# Side-chain edits in a minibinder against an NRDE family protein

This site on an NRDE family protein from Bacteroidota posed a problem of mixed chemistry. Nonpolar side chains lay alongside loops rich in polar and basic groups, so a binder had to cover greasy surface while leaving charges and hydrogen-bonding groups with a partner or with access to water.

Target sequence: MCTVTYIPQNNGFLLTSNRDENAARSPQNLSRIQQNGATLLFPRDTTAGGTWIAVSDTEKMVCLLNGAFVKHKHRPPYKRSRGIMVLDFFKFPKAENFFDEYDFEGMEPFTTVLFDRGNLFEFRWDEKNKHIRQLDPNQKYIWSSCTLYPPDIQAKRKAWFDQWIQNTADFSRETVLDFHQNGGEKDAWNGFVMNRMGLVQTVSITSIQKTAAGFDMKYLDLIRKETKQGALTFAPTPAPGAP

Starting minibinder, 67 residues: NFKRLVVFLFNKYGGLIKSEEFKIPQEATPSDAEIRQYFKEDTEVELIVAIIFDGDKSQRKTYYRKN

Here is the predicted structure of the unmutated complex.
Amino acid sequence: MCTVTYIPQNNGFLLTSNRDENAARSPQNLSRIQQNGATLLFPRDTTAGGTWIAVSDTEKMVCLLNGAFVKHKHRPPYKRSRGIMVLDFFKFPKAENFFDEYDFEGMEPFTTVLFDRGNLFEFRWDEKNKHIRQLDPNQKYIWSSCTLYPPDIQAKRKAWFDQWIQNTADFSRETVLDFHQNGGEKDAWNGFVMNRMGLVQTVSITSIQKTAAGFDMKYLDLIRKETKQGALTFAPTPAPGAP
Amino acid sequence: NFKRLVVFLFNKYGGLIKSEEFKIPQEATPSDAEIRQYFKEDTEVELIVAIIFDGDKSQRKTYYRKN
């Protein structure tokens, strides 16, 4: 998972993610499952059974990027998959319970963007410490994976984002998807749509739209040139299980 | 005058573990043994693709853990 933007909307937001991966590992479909009284919607990694991005009808969202702050050494074995952790988040009543109670020891470094019923968080695990920031949900953000994009490239991508913000009057889903597909410089190695000799490439773009009523997810499969779409309506009452 | 070496490391499921980039001297060619060190350093690495960029030309070689 390699590029994420968050764009606030009236009573909601747009979260958009470009996934850079081996094309052989690109999911074809969205999955809808029931878990602990919540319905989840996400693209399922068929090999490992987890995901990098998911939403729930309990008004929660998680998006995962590889790596924390700096490119890490890969030192297996790792205790638990990051993709399974994404789904495990939805088993907790609140994000704070997840931060406090989930066992992150022995996990590979990651960054997550988390939304929990109006609260936006950036959460990083660096193999030693939890780094939790509550973010202003009315600001615009971009993240780039540190495992594929070194600091100078992350700064360049941030500059492309900032320039786009200054030059854009309307932040619709269409405008944001255009940025994720066509923004910045055309650079096969480091552009938002990348292709490094067919070995690692942008395989999909996932667009989450949150409104007051629910989530809508568009999954743009760039390998198969298909779009899958699904939606969740928020339940009239909170999910059972909180006192 | 440098060439650029890029290595891509994949696990047994085809997932990307990481990639690394190096500047190497124009006259250098990494040996197979040097590239295969990634297998010894990381037990999850199953496949390595190494690419040398020399101006507009590139050469690549694929390594499997059992080869």

All structures and outcomes here came from computational prediction, and none from an experiment. Each variant was built on the best design so far, called the baseline, and compared with it. Edits were carried forward only where stated.

## G14K + E44L

Both edits fell in binder loops, where Gly14 made a backbone hydrogen bond to target Asn22 and Glu44 rested against target His74 and Pro76. The pair was predicted to be strongly deleterious, and no reliable binding pose emerged. Glycine may have allowed a loop shape that lysine could not adopt, but the two edits were not separated.

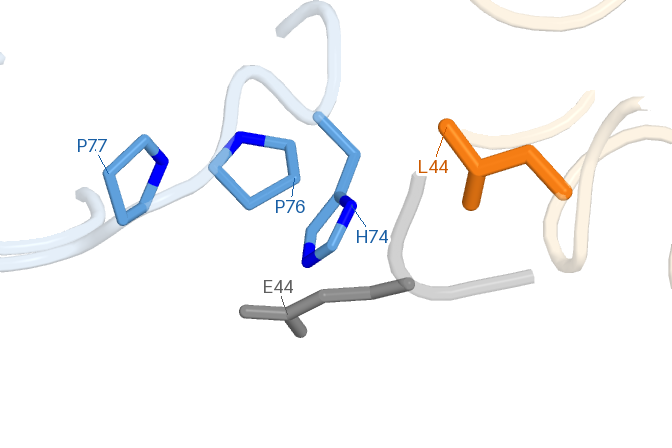
E44L, overlaid on the earlier design's pose, with the old side chain in gray, the new one in orange and target His74, Pro76 and Pro77 in blue. In every panel, a dashed line is a polar contact in that particular model; some don't hold up in repeat predictions, and the text doesn't count them.

## F10V + E21V

Phe10, on the binder's first strand, touched target Asn22 and Leu199, while binder Glu21, on the second, hydrogen-bonded to target Trp189. This variant was expected to be a much weaker binder. It could not be placed on the target with confidence. Valine has neither the reach of a phenyl ring nor a side-chain hydrogen-bond acceptor, so either edit could have been responsible.

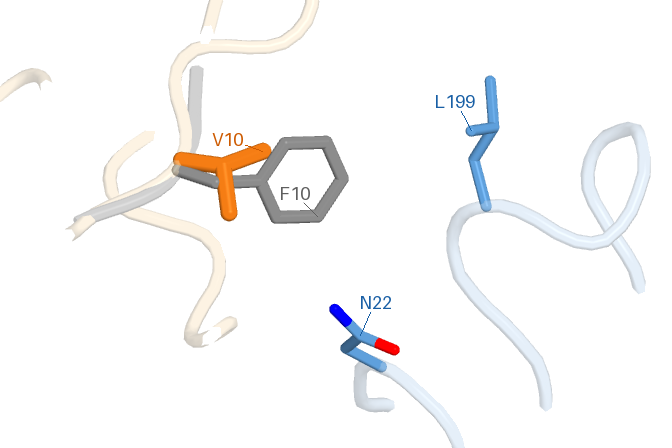
F10V, overlaid on the earlier design's pose, beside target Asn22 and Leu199.

## L16F

Binder Leu16 sat in a loop, touching target Val200 and making a backbone hydrogen bond to target Glu21. With phenylalanine there, the modelled interaction got much stronger. Phe16 kept both contacts and also reached target Leu148, while binder Lys18 settled against target His74. The larger ring probably covered nonpolar surface that leucine had left open. L16F entered the baseline.

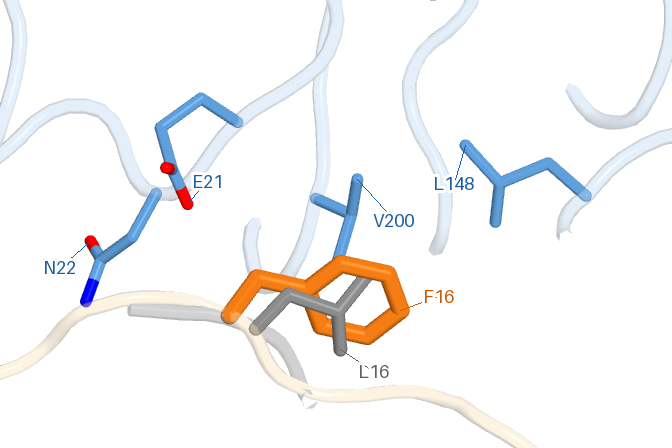
L16F among target Glu21, Asn22, Leu148 and Val200.

## F16M + I17F

Binder Phe16 now spanned target Leu148 and Val200, and its neighbor Ile17, on the second strand, lay against target His74. Replacing both was predicted to be very harmful, leaving the binding pose uncertain. Flexible methionine may have been a poor substitute for the ring, or the bulkier Phe17 may have crowded the histidine.

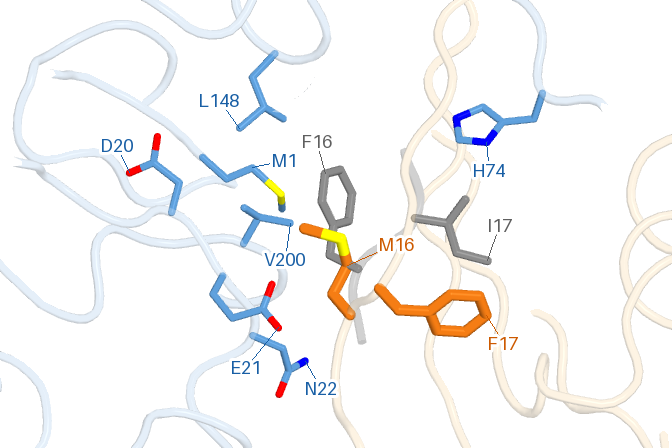
F16M + I17F with nearby target residues, including His74, Leu148 and Val200.

## R60I

From the binder's fourth strand, Arg60 hydrogen-bonded to the backbone of target Met197. Isoleucine was expected to reduce affinity sharply. It only grazed Met197, and the hydrogen bond was gone. This position apparently needed a long side chain ending in a donor, even though the target residue it met was hydrophobic.

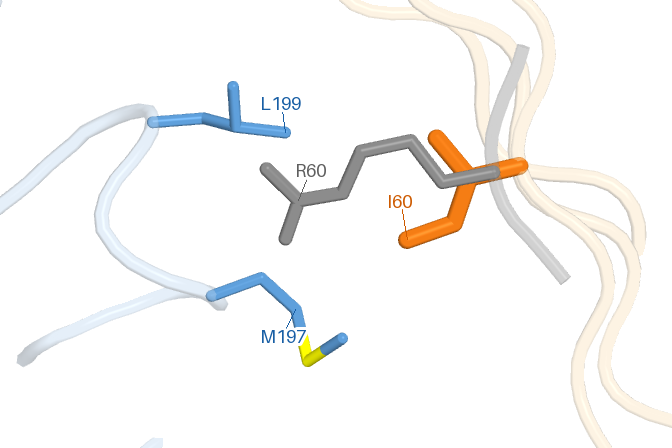
R60I beside target Met197 and Leu199.

## Y13F + D42E

In the binder's loops, Tyr13 leaned on target Thr47, and Asp42 lay against target His74 and Pro76, hydrogen-bonding to the histidine. The modelled interaction became much weaker. Phe13 and Glu42 kept the same partners, so the contacts did not explain the loss. Even chemically conservative edits could evidently be costly.

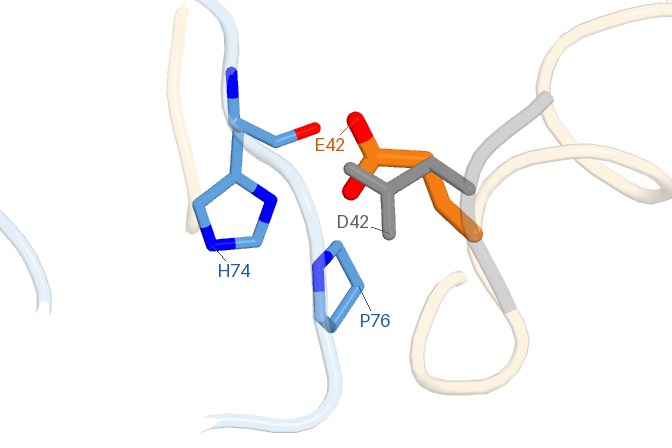
D42E beside target His74 and Pro76.

## F16H

This edit put an imidazole in place of the ring of binder Phe16, which touched target Leu148 and Val200. It was predicted to be deleterious. His16 retained Val200 and the backbone hydrogen bond to target Glu21 but, like the original leucine, missed Leu148. That pattern suggested that a large nonpolar ring mattered more than aromaticity alone.

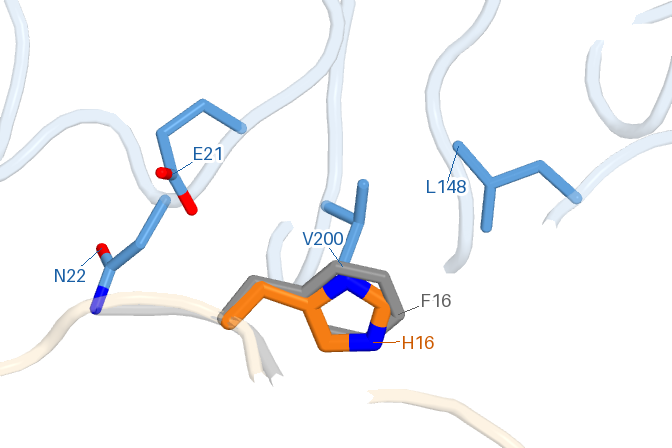
F16H among target Glu21, Asn22, Leu148 and Val200.

## F8S

Phe8, on the binder's first strand, contacted target Trp189, Arg196, Leu199 and Val200. The serine variant was expected to be a far weaker binder, and its position on the target was unresolved. A small polar side chain probably left a gap in this largely hydrophobic cluster.

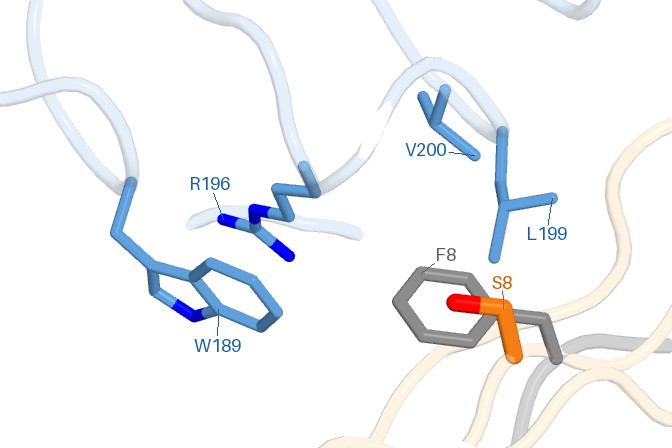
F8S among target Trp189, Arg196, Leu199 and Val200.

## D42P + T43Y

Binder Asp42 touched target His74 and Pro76 and hydrogen-bonded to the former, while the next loop residue, Thr43, only brushed Pro76. Together the edits were predicted to be very harmful. Pro42 kept only the Pro76 contact, and Tyr43 found no consistent partner. The lost hydrogen bond or a reshaped loop could have contributed, although neither edit was tested alone.

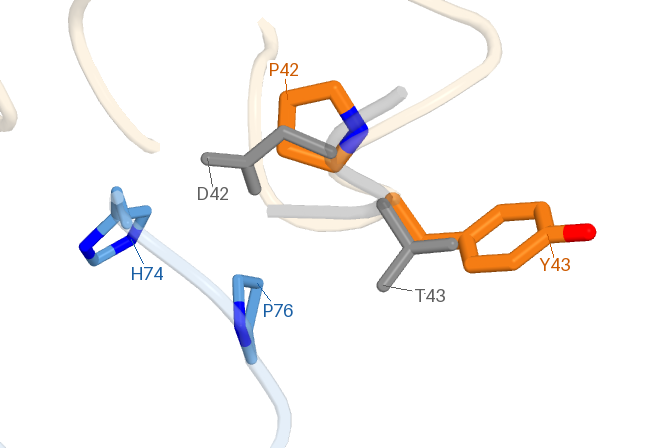
D42P + T43Y beside target His74 and Pro76.

## I51V + F53L

On the binder's third strand, Ile51 met target Met197, and Phe53 met both Met197 and Trp189. These substitutions were expected to enhance affinity, and both joined the baseline. Val51 and Leu53 touched the same residues as before, so the contacts offered no clear reason. Smaller hydrophobic side chains may have let the sheet sit more comfortably, but neither edit could be credited individually.

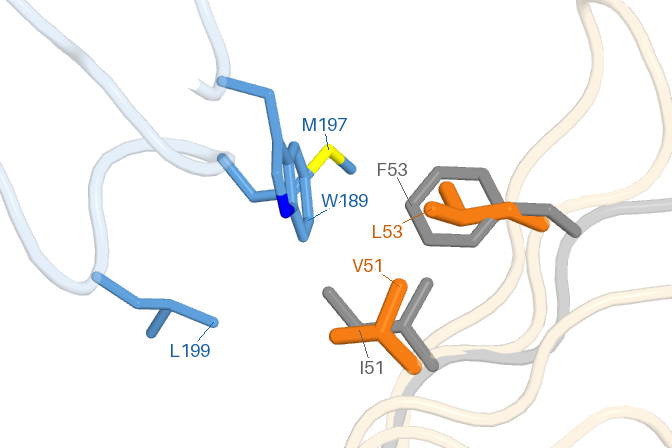
I51V + F53L beside target Trp189, Met197 and Leu199.

## F10R

Arginine replaced binder Phe10, which lay against target Asn22 and Leu199. The modelled interaction got weaker. Arg10 still touched Asn22 but traded packing against Leu199 for a hydrogen bond to its backbone. The new bond probably did not repay the lost nonpolar contact and the cost of drawing a charge partly out of water.

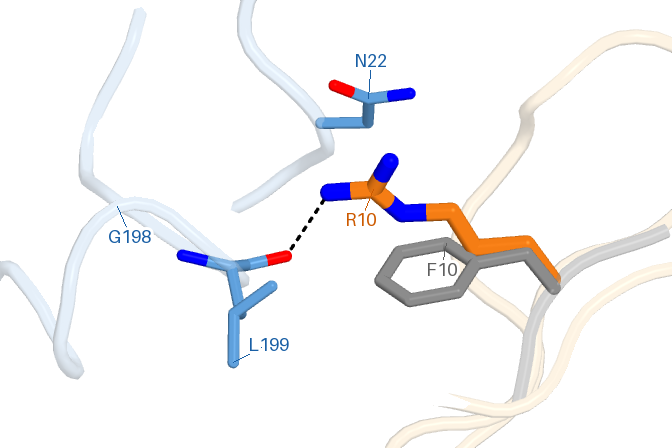
F10R beside target Asn22, Gly198 and Leu199.

## L47R

Leu47, on the binder's third strand, had no persistent contact with the target. Arginine there was predicted to be neutral, and the baseline kept leucine. Arg47 just reached target Asn22, presumably remaining exposed enough to water for its charge to matter little.

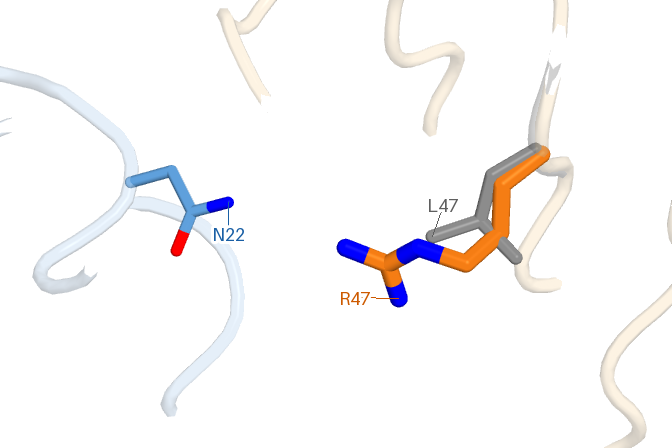
L47R near target Asn22.

## S19Q + E44Q

Ser19, on the binder's second strand, made a backbone hydrogen bond to target Lys71, and binder Glu44 rested on target His74 and Pro76. The two glutamines were expected to reduce affinity. The old contacts survived, and Gln19 even added packing and a hydrogen bond to target Arg196, so contacts did not account for the result. Removing a negative charge near a basic target loop was one possible cause.

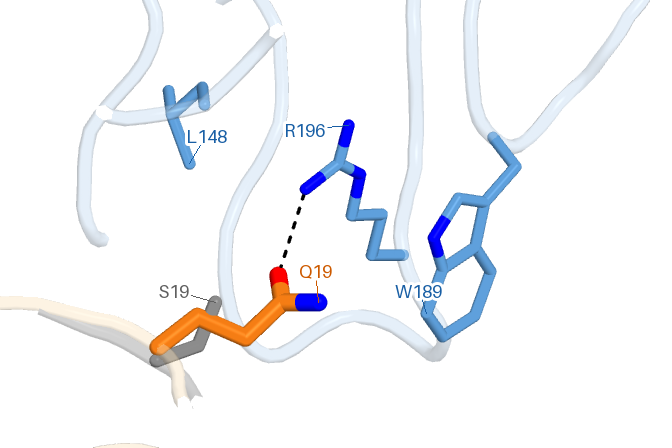
S19Q near target Leu148, Trp189 and Arg196.

## F10L + I17N

This variant changed binder Phe10, which touched target Asn22 and Leu199, and binder Ile17, which touched target His74. A much weaker interaction was modelled. Leu10 scarcely reached either partner, and binder Gly14 lost its backbone hydrogen bond to Asn22, although Asn17 stayed against His74 and gained a hydrogen bond to it. Losing the ring may have loosened the adjoining loop, but a cost from I17N could not be excluded.

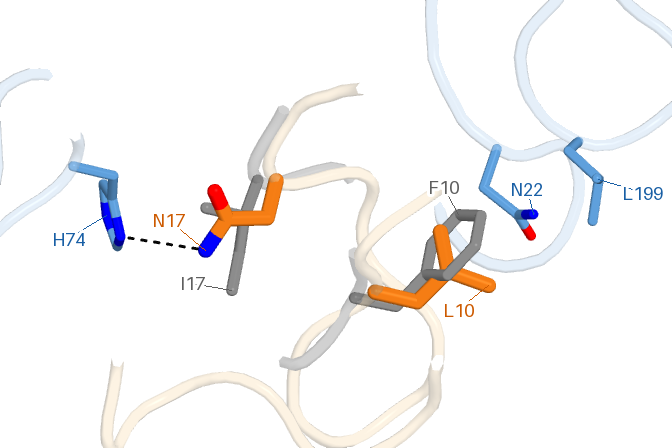
F10L + I17N with target Asn22, His74 and Leu199.

## F10W + I17S

Tryptophan took the place of binder Phe10 beside target Asn22 and Leu199, and serine that of binder Ile17 beside target His74. The combination was predicted to be highly deleterious and gave no dependable pose. The indole may have been too large, or serine too small to support the histidine.

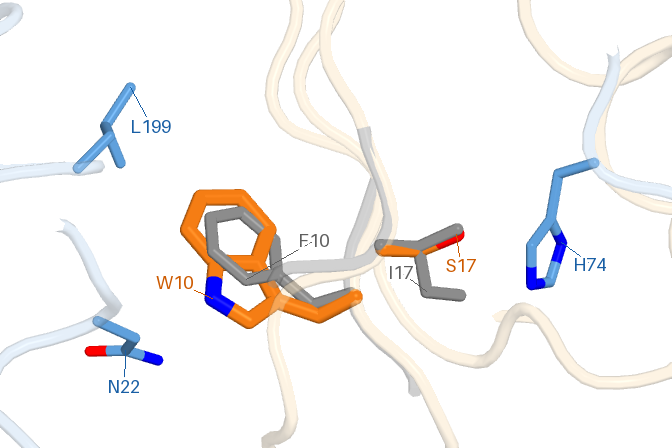
F10W + I17S, overlaid on the earlier design's pose, with target Asn22, His74 and Leu199.

## N11D + K18D

Binder Asn11, in a loop, lightly touched target Arg25, and Lys18, on the second strand, lay against target His74. The two aspartates were predicted to be beneficial and were carried forward. Asp11 formed a salt bridge with target Arg25 and Asp18 with target Lys71, while the unedited binder Glu41 gained one with target Lys73. Better charge complementarity with these basic loops was the likely reason, though each edit's share was unknown.

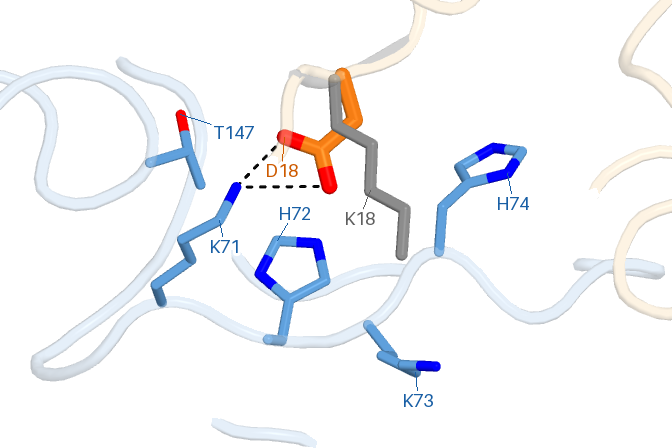
K18D near target Lys71, His72, Lys73, His74 and Thr147.

## F8D + F10Y

Binder Phe8 sat among target Trp189, Arg196, Leu199 and Val200, with binder Phe10 alongside on Asn22 and Leu199. Changing both was expected to reduce affinity greatly, and no trustworthy complex was obtained. A carboxylate probably suited the hydrophobic cluster poorly, in keeping with the serine result, although the hydroxyl of Tyr10 may also have interfered.

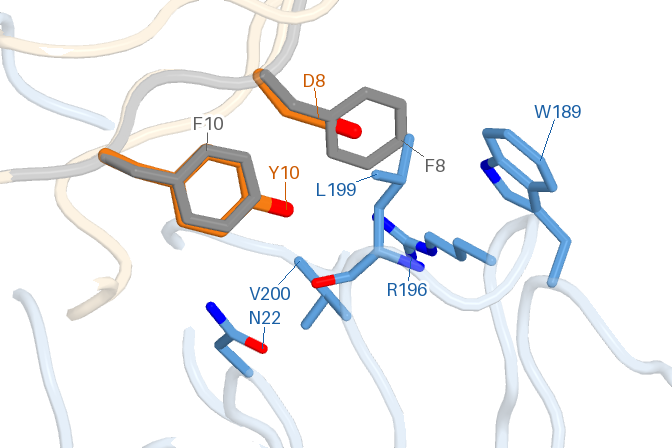
F8D + F10Y, overlaid on the earlier design's pose, with target Asn22, Trp189, Arg196, Leu199 and Val200.

## L16F + I51V + F53L + N11D + K18D

The best design overall combined these five edits. It had a confidently predicted interface and was expected to be a much stronger binder than the starting design.

Final sequence: NFKRLVVFLFDKYGGFIDSEEFKIPQEATPSDAEIRQYFKEDTEVELIVAVILDGDKSQRKTYYRKN

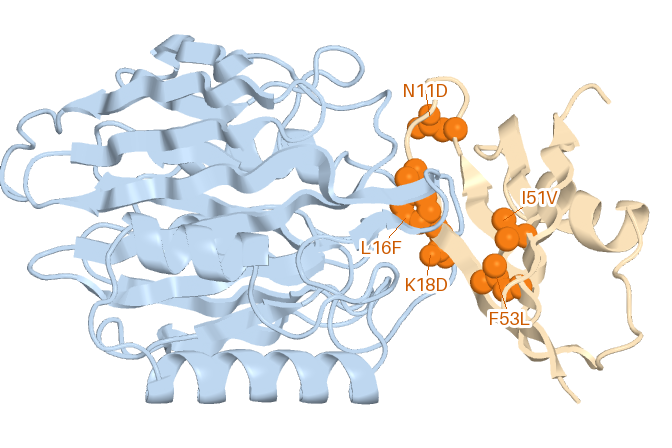
The final complex, with the target in pale blue, the binder in pale orange and side chains that differ from the start as orange spheres.

## What the predictions favored

The predictions favored a nonpolar center built on three binder phenylalanines: Phe8 in the cluster around target Trp189 and Leu199, Phe10 against target Asn22 and Leu199, and Phe16 across target Leu148 and Val200. Single edits supported each of these choices. Beside them, the smaller hydrophobic pair Val51 and Leu53 was preferred near target Met197, and binder Arg60 supplied a long hydrogen-bond donor to that residue's backbone.

Around this center, the predictions favored acidic side chains facing the target's basic loops, notably binder Asp11 and Asp18 opposite target Arg25 and Lys71. They also supported keeping binder Tyr13, Gly14, Ile17, Glu21, Asp42 and Glu44, with less certainty because these were changed only in pairs. Binder position 47 tolerated either leucine or arginine.

The changes to avoid were small, polar or charged replacements for the three phenylalanines and a short nonpolar side chain at position 60. An extra hydrogen bond was not reason enough to keep an edit, since several variants gained one and were still predicted to bind more weakly.